# Shaping an antibody to a polar patch on an ANTAR domain

How does an antibody get a grip on a surface made mostly of charged and polar side chains? Water already suits these groups, so a binder that covers them must offer hydrogen bonds or opposite charges in return, while finding what nonpolar surface it can. That is the problem posed by this site, a helical face and adjoining loop on an ANTAR domain-containing protein from Rhodococcus pyridinivorans.

The target sequence: MTESHDPTPDAWALRDRDLIATAKGIVMLRENIDADRAVQRLLELSTQRRITVQELAAEIVASTYNETV

The starting antibody Fv: VH: QVQLVQSGAEVKKPGSSVKVSCKAFGGTLSNLDISWVRQAPGQGLEWMGRIILIRDKINYAQKFQGRVTLIADKSTNTAYMELSSLRSEDTAVYYCAGLDVEDSDEVVEIWGQGTMVTVSS VL: DIQMTQSPSSLSASVGDRVTITCRASQGDDITVAWYQQKPEKAPKSLIYANTSLFSGVPSRFSGSGSGTDFTLTISSLQPEDFATYYCQQDDGTLSTFGGGTKVEIK

Here is the predicted structure of the unmutated complex.
Amino acid sequence: MTESHDPTPDAWALRDRDLIATAKGIVMLRENIDADRAVQRLLELSTQRRITVQELAAEIVASTYNETV
Amino acid sequence: QVQLVQSGAEVKKPGSSVKVSCKAFGGTLSNLDISWVRQAPGQGLEWMGRIILIRDKINYAQKFQGRVTLIADKSTNTAYMELSSLRSEDTAVYYCAGLDVEDSDEVVEIWGQGTMVTVSS
Amino acid sequence: DIQMTQSPSSLSASVGDRVTITCRASQGDDITVAWYQQKPEKAPKSLIYANTSLFSGVPSRFSGSGSGTDFTLTISSLQPEDFATYYCQQDDGTLSTFGGGTKVEIK
Repeated sequence: MTESHDPTPDAWALRDRDLIATAKGIVMLRENIDADRAVQRLLELSTQRRITVQELAAEIVASTYNETV
Repeated sequence: QVQLVQSGAEVKKPGSSVKVSCKAFGGTLSNLDISWVRQAPGQGLEWMGRIILIRDKINYAQKFQGRVTLIADKSTNTAYMELSSLRSEDTAVYYCAGLDVEDSDEVVEIWGQGTMVTVSS
Repeated sequence: DIQMTQSPSSLSASVGDRVTITCRASQGDDITVAWYQQKPEKAPKSLIYANTSLFSGVPSRFSGSGSGTDFTLTISSLQPEDFATYYCQQDDGTLSTFGGGTKVEIK
């Protein structure tokens, strides 16, 4: 079963791949690095923080939202 | 640098349990992520599970789910792997490995020396 | 579980050679690969984590590459101490599996 056809968008609900892509963009901007280096940075950070890349991405996205509030 | 020292070799009968210890020296166990890996004679490495102490998270390989228990005892700075319902195919060297992150964000992984567990009738 | 197919199972090489070992994952979303070296009757030594990052203290002649389902360990100039068996390991954030190993032997 896939959730890709959910017709009801939720501003707080992002799929894992969308969260990772969003976090990649945030890291690219914050660190002024290209996409390939941003992916590697996310993988390094997930190891350093002892969490999955999905969990890291969610934290990055959440922390970015909180900074704008 | 952290060092991991494992308990000595054991000979066990089928159906029994074994508890292998992994004691940390030169560092605090709770700062490590401990993985358990085994290697049957002449075979490759097989992942059994891990305990991520700073996250209170334990993952078990599906093959061992229900038979393996990973334990950390902070008071003795010692991790344990207990494997129950032993069979002859559980004969292997059992390793613990500790992943640590230094203040400079460098990642280090330290391996114990291995514990031979022989299961025979 | 994700299966890791490691190749070749063995190879022969001379000191100074560039050595390449590959691993293929049965699926590739959100996995990372680590690489290990093991000599006979010794515990493994950790080389690479997060696909391309060196563990502390590992010589720079070791490098990792790859993404998706295909991953490679390269030894740029083989040294006498590098004759060993090498293993890849995938980690999907919850579960982990090792490849079958590659024995690197002196030619």

Every structure and outcome here comes from computation, with no affinity measured. Antibody residues are marked VH or VL and numbered sequentially along each chain.

At the start, VH surrounds target R50 in the loop, while VL lies along the helix carrying target Q40, L43, E44 and T47. Each trial mutates the running best and is compared with it.

## Trial 1: VH V107S, VL D29E and VL Y49H

VH V107 and VL Y49 both rest against target T47, and VL D29 forms a salt bridge with target R17. With all three mutated, the design is a poorer predicted binder and is set aside. The model cannot place it reliably. Smaller, more polar side chains may cover T47 less well, but the mutations cannot be judged separately.

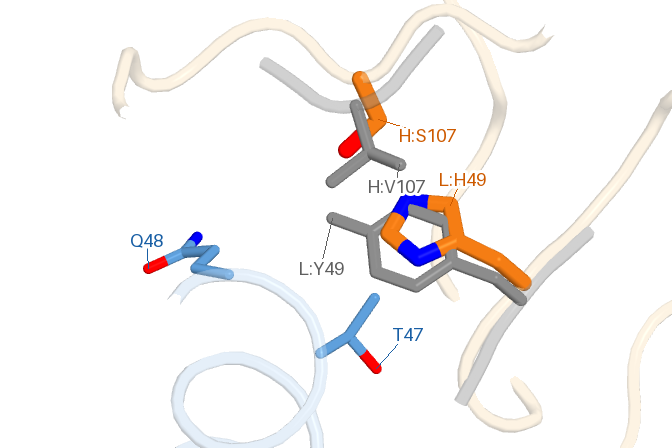
VL Y49H and VH V107S overlaid on the earlier pose near target T47 and Q48, with old side chains gray, new ones orange and target residues blue. Dashes in these pictures mark polar contacts in a single prediction; a bond that most other predictions lack is treated as absent in the text.

## Trial 2: VL G93V

VL G93, in CDR-L3, only grazes target T52. Valine here makes a much better predicted binder, which becomes the running best. It nestles against target R50 and I51, and VL A50 gains contact with target E44. The branched hydrocarbon probably fills space that glycine leaves empty beside the loop's nonpolar atoms.

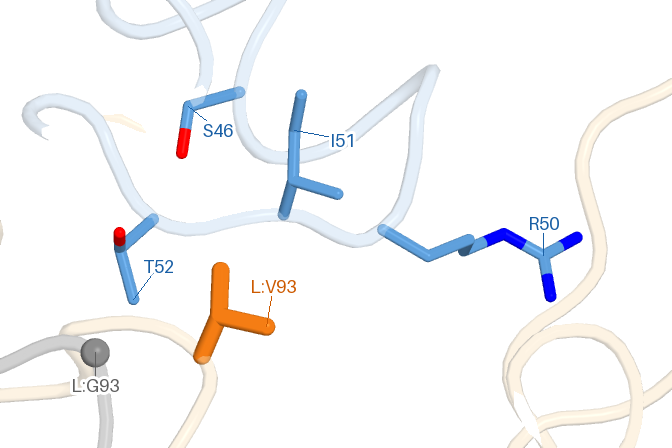
VL G93V beside target S46, R50, I51 and T52, with the old binder overlaid on the new pose.

## Trial 3: VL D30N

VL D30 makes slight contact with target I20. Swapping its acid for an amide leaves predicted binding about the same, and the mutation is not kept. Asparagine brushes target I20 and V53, neither of which offers a charged partner, so the charge seems to matter little.

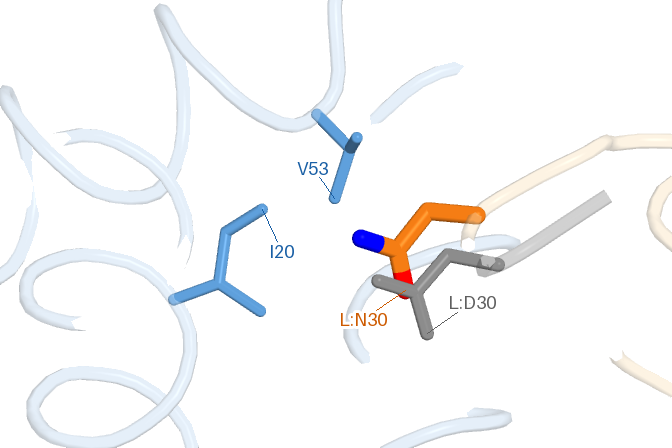
VL D30N near target I20 and V53.

## Trial 4: VH D105S, VH V107G and VL D29N

VH D105 lies against target Q48 and hydrogen-bonds to it through its backbone. VH V107 covers target T47, while VL D29 now only just reaches target R17. The triple mutant is a poorer predicted binder and is dropped.

None of the new residues holds a steady target contact. VL Y49 gains contact with target E44, but VH I54 loses target R50, and the antibody's own VH R50 presses against that like-charged arginine. Lost CDR-H3 packing and repulsion could both contribute.

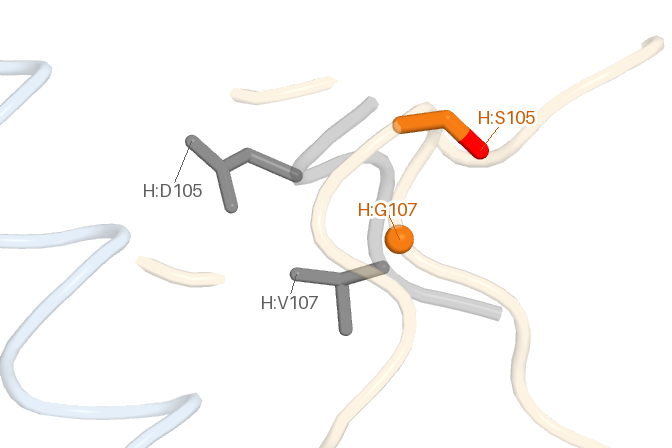
VH D105S and V107G, with the old binder overlaid on the new pose and no target residue close enough to draw.

## Trial 5: VH R55F

VH R55, in CDR-H2, hydrogen-bonds to the backbone of target R49 and leans on target I51. Phenylalanine gives a much poorer predicted binder, so arginine stays. No trustworthy pose emerges. A ring could in principle pack against isoleucine, but it cannot donate that hydrogen bond, which may explain the loss.

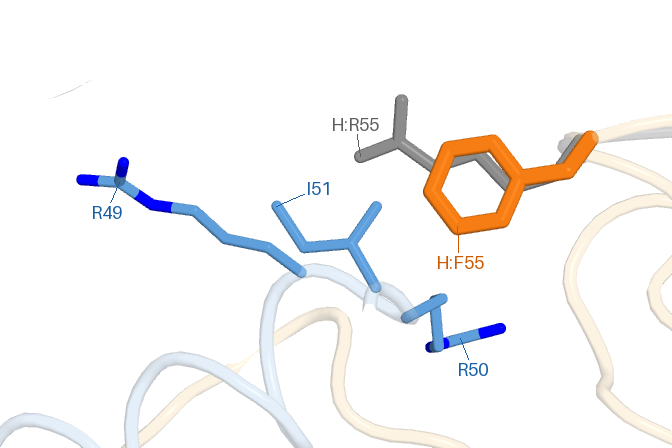
VH R55F overlaid on the earlier pose, beside target R49, R50 and I51.

## Trial 6: VH D33A

VH D33 sits against target R50 and forms a salt bridge with it. The alanine variant is rejected as a far poorer predicted binder, and its placement is uncertain. Removing the carboxylate probably leaves an enclosed positive charge without a key partner.

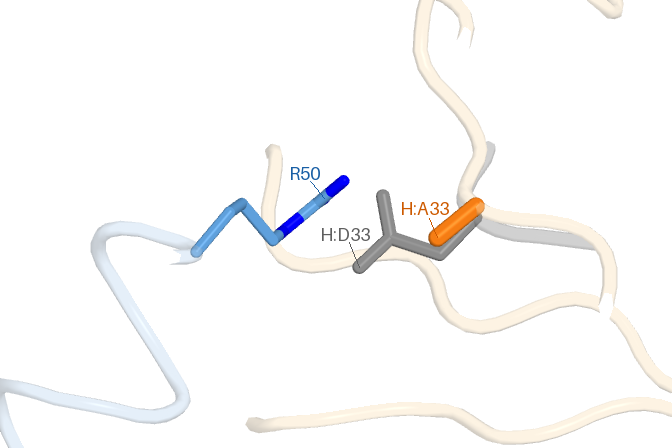
VH D33A overlaid on the earlier pose, next to target R50.

## Trial 7: VH K57R

VH K57 has no lasting contact with the target. Arginine yields a better predicted binder and joins the running best. It forms a salt bridge with target E55, and nearby VH R55 adds packing against target R50. Since the charge is unchanged, the gain likely comes from arginine's longer reach and its flat guanidinium group, which pairs well with a carboxylate.

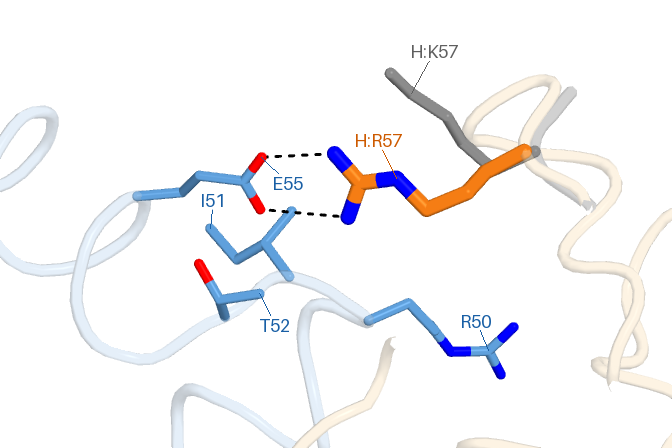
VH K57R with target R50, I51, T52 and E55.

## Trial 8: VL Y49R

VL Y49 is a framework residue whose ring covers target T47. Mutating it produces a much poorer predicted binder, and tyrosine is retained. The arginine merely skims target E44 and T47, and VL A50 loses its packing on E44. A broad aromatic face seems more useful here than a positive charge, even with a glutamate nearby.

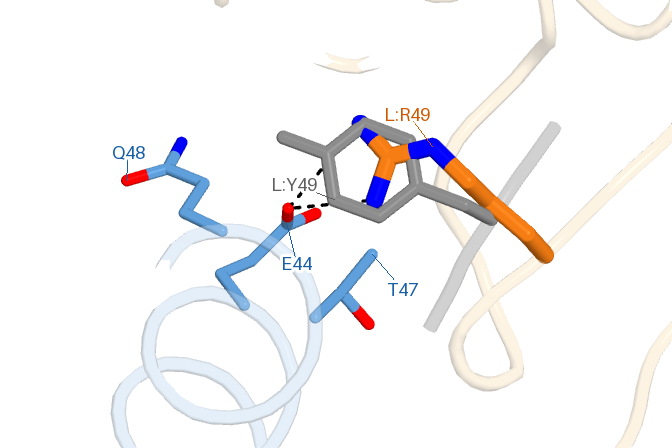
VL Y49R near target E44, T47 and Q48.

## Trial 9: VH R55W

VH R55 now packs against target R50 and I51 while bonding to the target R49 backbone. With tryptophan, the design is a far poorer predicted binder and is discarded. It has no dependable pose. Tryptophan does carry a hydrogen-bond donor, but like phenylalanine it is rigid and uncharged, suggesting that this position needs arginine's flexible reach and charged tip.

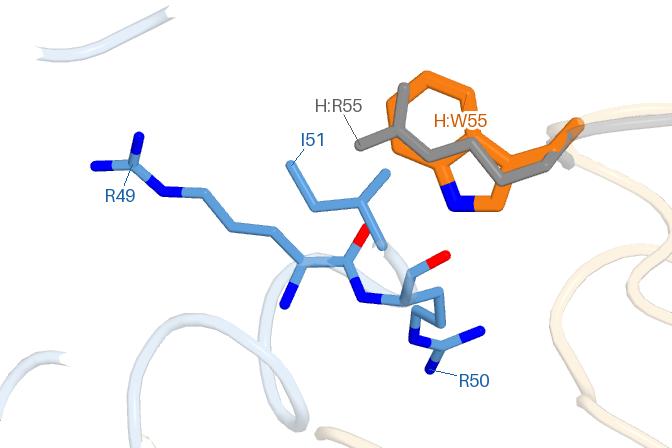
VH R55W overlaid on the earlier pose, beside target R49, R50 and I51.

## Trial 10: VH D100E, VL D30N and VL T32A

VH D100 forms a salt bridge with target R50, while VL D30 and T32 lightly touch target I20 and L43, respectively. Together the mutations make a better predicted binder, and all three carry forward.

VH E100 gives up the salt bridge and only grazes R50. VL N30 brushes target I20, V39 and L43, and VL A32 stays in light contact with L43. Target Q40 trades its hydrogen bonds with VL A50, T52 and S53 for bonding and packing with VL N51, while VL Y49 gains target E44. VL may be settling more comfortably on the helix, though no single mutation can be credited.

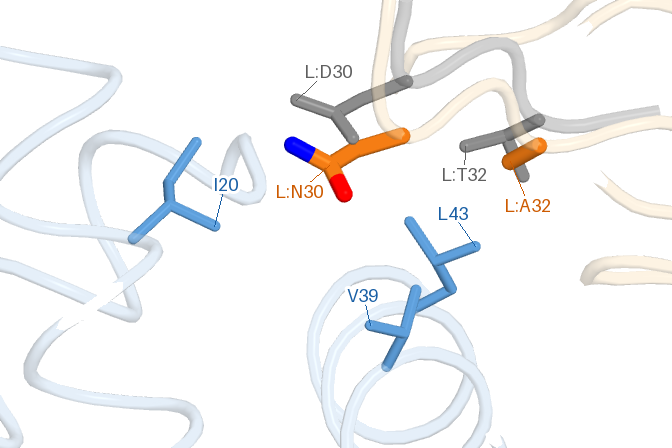
VL D30N and T32A near target I20, V39 and L43.

## Trial 11: VH D105S

VH D105 hydrogen-bonds to target Q48 through its backbone. Serine, now tried alone, makes no real difference to predicted binding and is not adopted. The bond survives, as expected for one made by the main chain, while VL contacts around target Q40 reshuffle. This hints that trial 4 suffered from its other mutations, although the background has since changed.

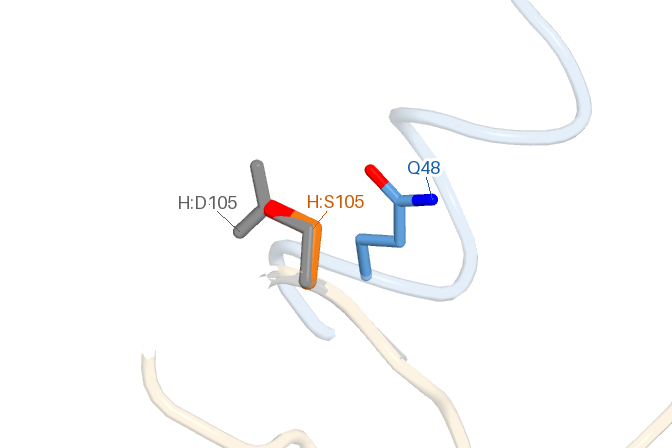
VH D105S beside target Q48.

## Trial 12: VL I31V

VL I31 is in marginal contact with target L43. The shorter valine is neither a better nor a poorer predicted binder, so isoleucine remains. Valine touches L43 just as lightly, suggesting that the missing carbon does little. Elsewhere, VH L99 gains a backbone hydrogen bond to target R50 and VL A50 loses its packing on target E44.

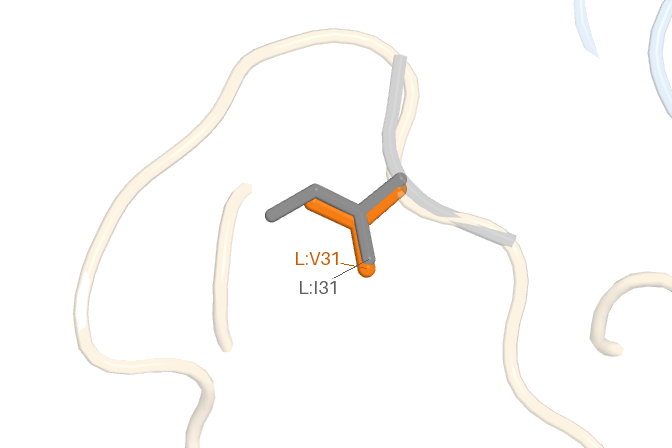
VL I31V, with no target residue close enough to draw.

## Trial 13: VH N31D

VH N31 makes a backbone hydrogen bond to target R50. Predicted binding holds level with aspartate, and the running best stands. The same bond persists and no salt bridge appears, so the added charge apparently does not engage the arginine.

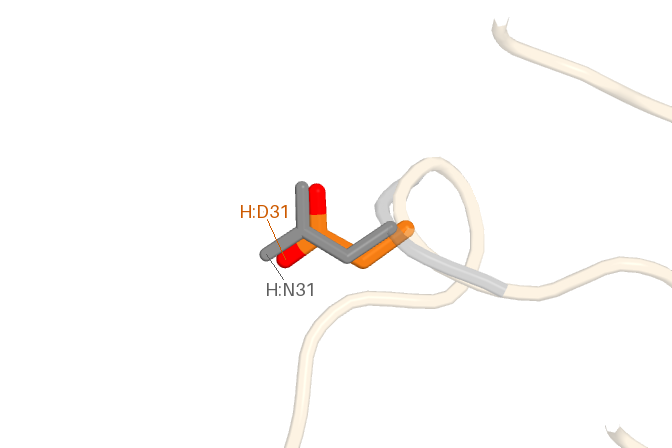
VH N31D, with no target residue near enough to be shown.

## Trial 14: VH R57F, VH L99V and VL S53H

VH R57 pairs with target E55, VH L99 skims target T47 and R50, and VL S53 hydrogen-bonds to target E44. This combination is a much poorer predicted binder and goes no further. The model finds no convincing pose. Phenylalanine cannot keep the salt bridge gained in trial 7, a plausible cost, but either other mutation may share the blame.

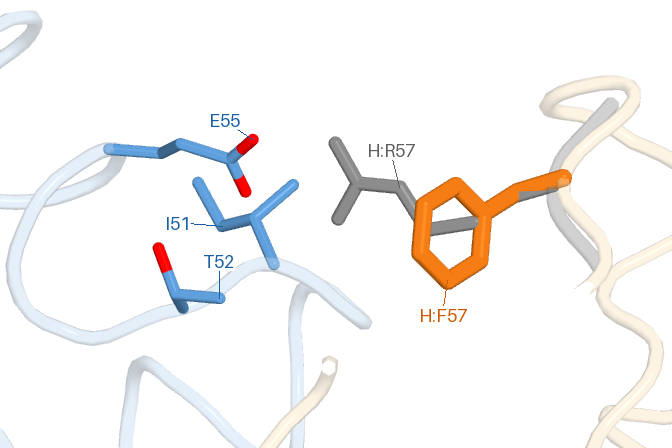
VH R57F overlaid on the earlier pose, near target I51, T52 and E55.

## Trial 15: VH E100D

VH E100 makes only glancing contact with target R50. Restoring aspartate leaves an equally good predicted binder, and glutamate stays. The salt bridge returns without evident benefit, perhaps because VH D33 already serves that charge. With VL D30N also neutral on its own earlier, the gain in trial 10 may come from VL T32A, which is never tested alone.

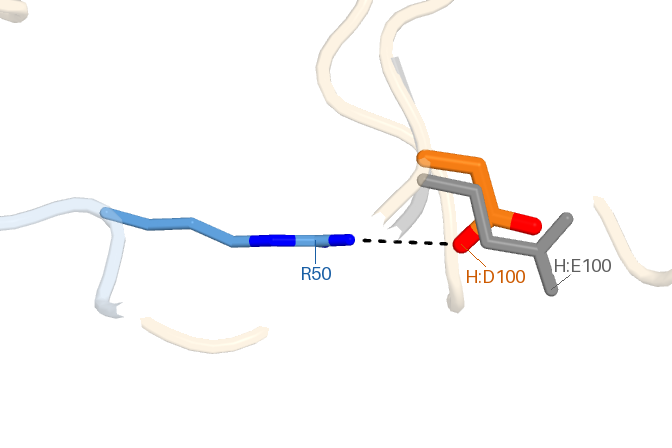
VH E100D next to target R50.

## Trial 16: VH D105N

VH D105 still bonds to target Q48 through its main chain. Asparagine leaves the prediction essentially unchanged and is not kept. It preserves the bond and adds packing on Q48, while target Q40 switches from VL N51 to VL A50 and T52. As with serine, the backbone seems to do the work.

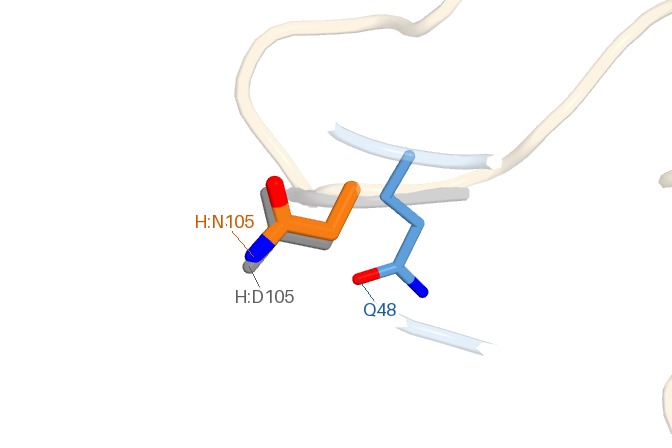
VH D105N beside target Q48.

## Trial 17: VL T94V

VL T94 rests on target T52. Valine scarcely shifts predicted binding, so threonine is retained. The two side chains have nearly the same shape and valine keeps the packing, which suggests that the hydroxyl is dispensable.

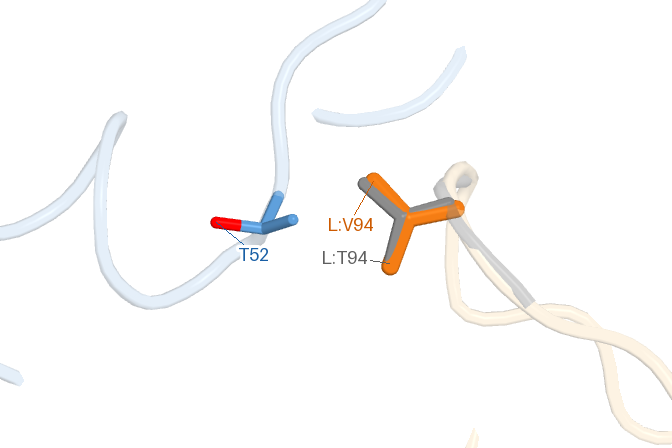
VL T94V against target T52.

## The final design

The overall best comes from trial 10 and carries VH K57R and D100E with VL D30N, T32A and G93V. It is a much better predicted binder than the starting design, with a confidently modelled interface.

Its sequence: VH: QVQLVQSGAEVKKPGSSVKVSCKAFGGTLSNLDISWVRQAPGQGLEWMGRIILIRDRINYAQKFQGRVTLIADKSTNTAYMELSSLRSEDTAVYYCAGLEVEDSDEVVEIWGQGTMVTVSS VL: DIQMTQSPSSLSASVGDRVTITCRASQGDNIAVAWYQQKPEKAPKSLIYANTSLFSGVPSRFSGSGSGTDFTLTISSLQPEDFATYYCQQDDVTLSTFGGGTKVEIK

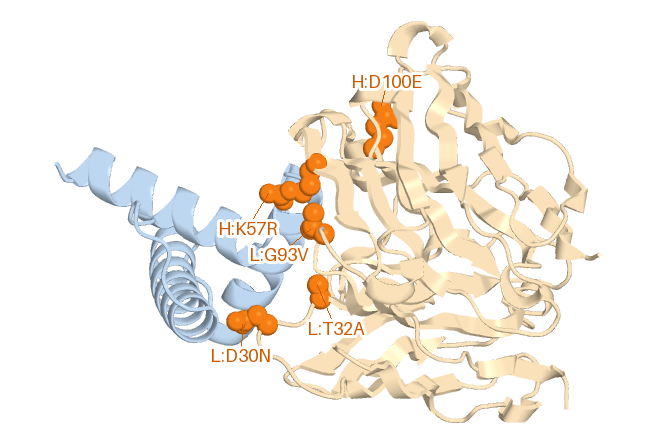
The final complex, with the target pale blue, the antibody pale orange and side chains that differ from the start as orange spheres.

## What this target wants

The predictions favor a close fit around the target's R50–I51 loop. That means an aspartate at VH 33 to meet target R50, an arginine at VH 55 to reach the target R49 backbone, and a compact hydrophobic side chain such as valine at VL 93. Arginine at VH 57 extends the interface to target E55.

Along the helix, they favor tyrosine at VL 49 over target T47 and E44, with polar CDR-L2 partners for target Q40 and E44, though the bonding around Q40 can vary. VH 31 and 105 act through their backbones and accept the polar alternatives tried, while VH 100, VL 31 and VL 94 tolerate conservative swaps.

The changes to avoid, on these predictions, are aromatics at VH 55, loss of the acid at VH 33 and arginine at VL 49. Shrinking VH V107 or putting a ring at VH 57 also looks risky, although both are seen only alongside other mutations.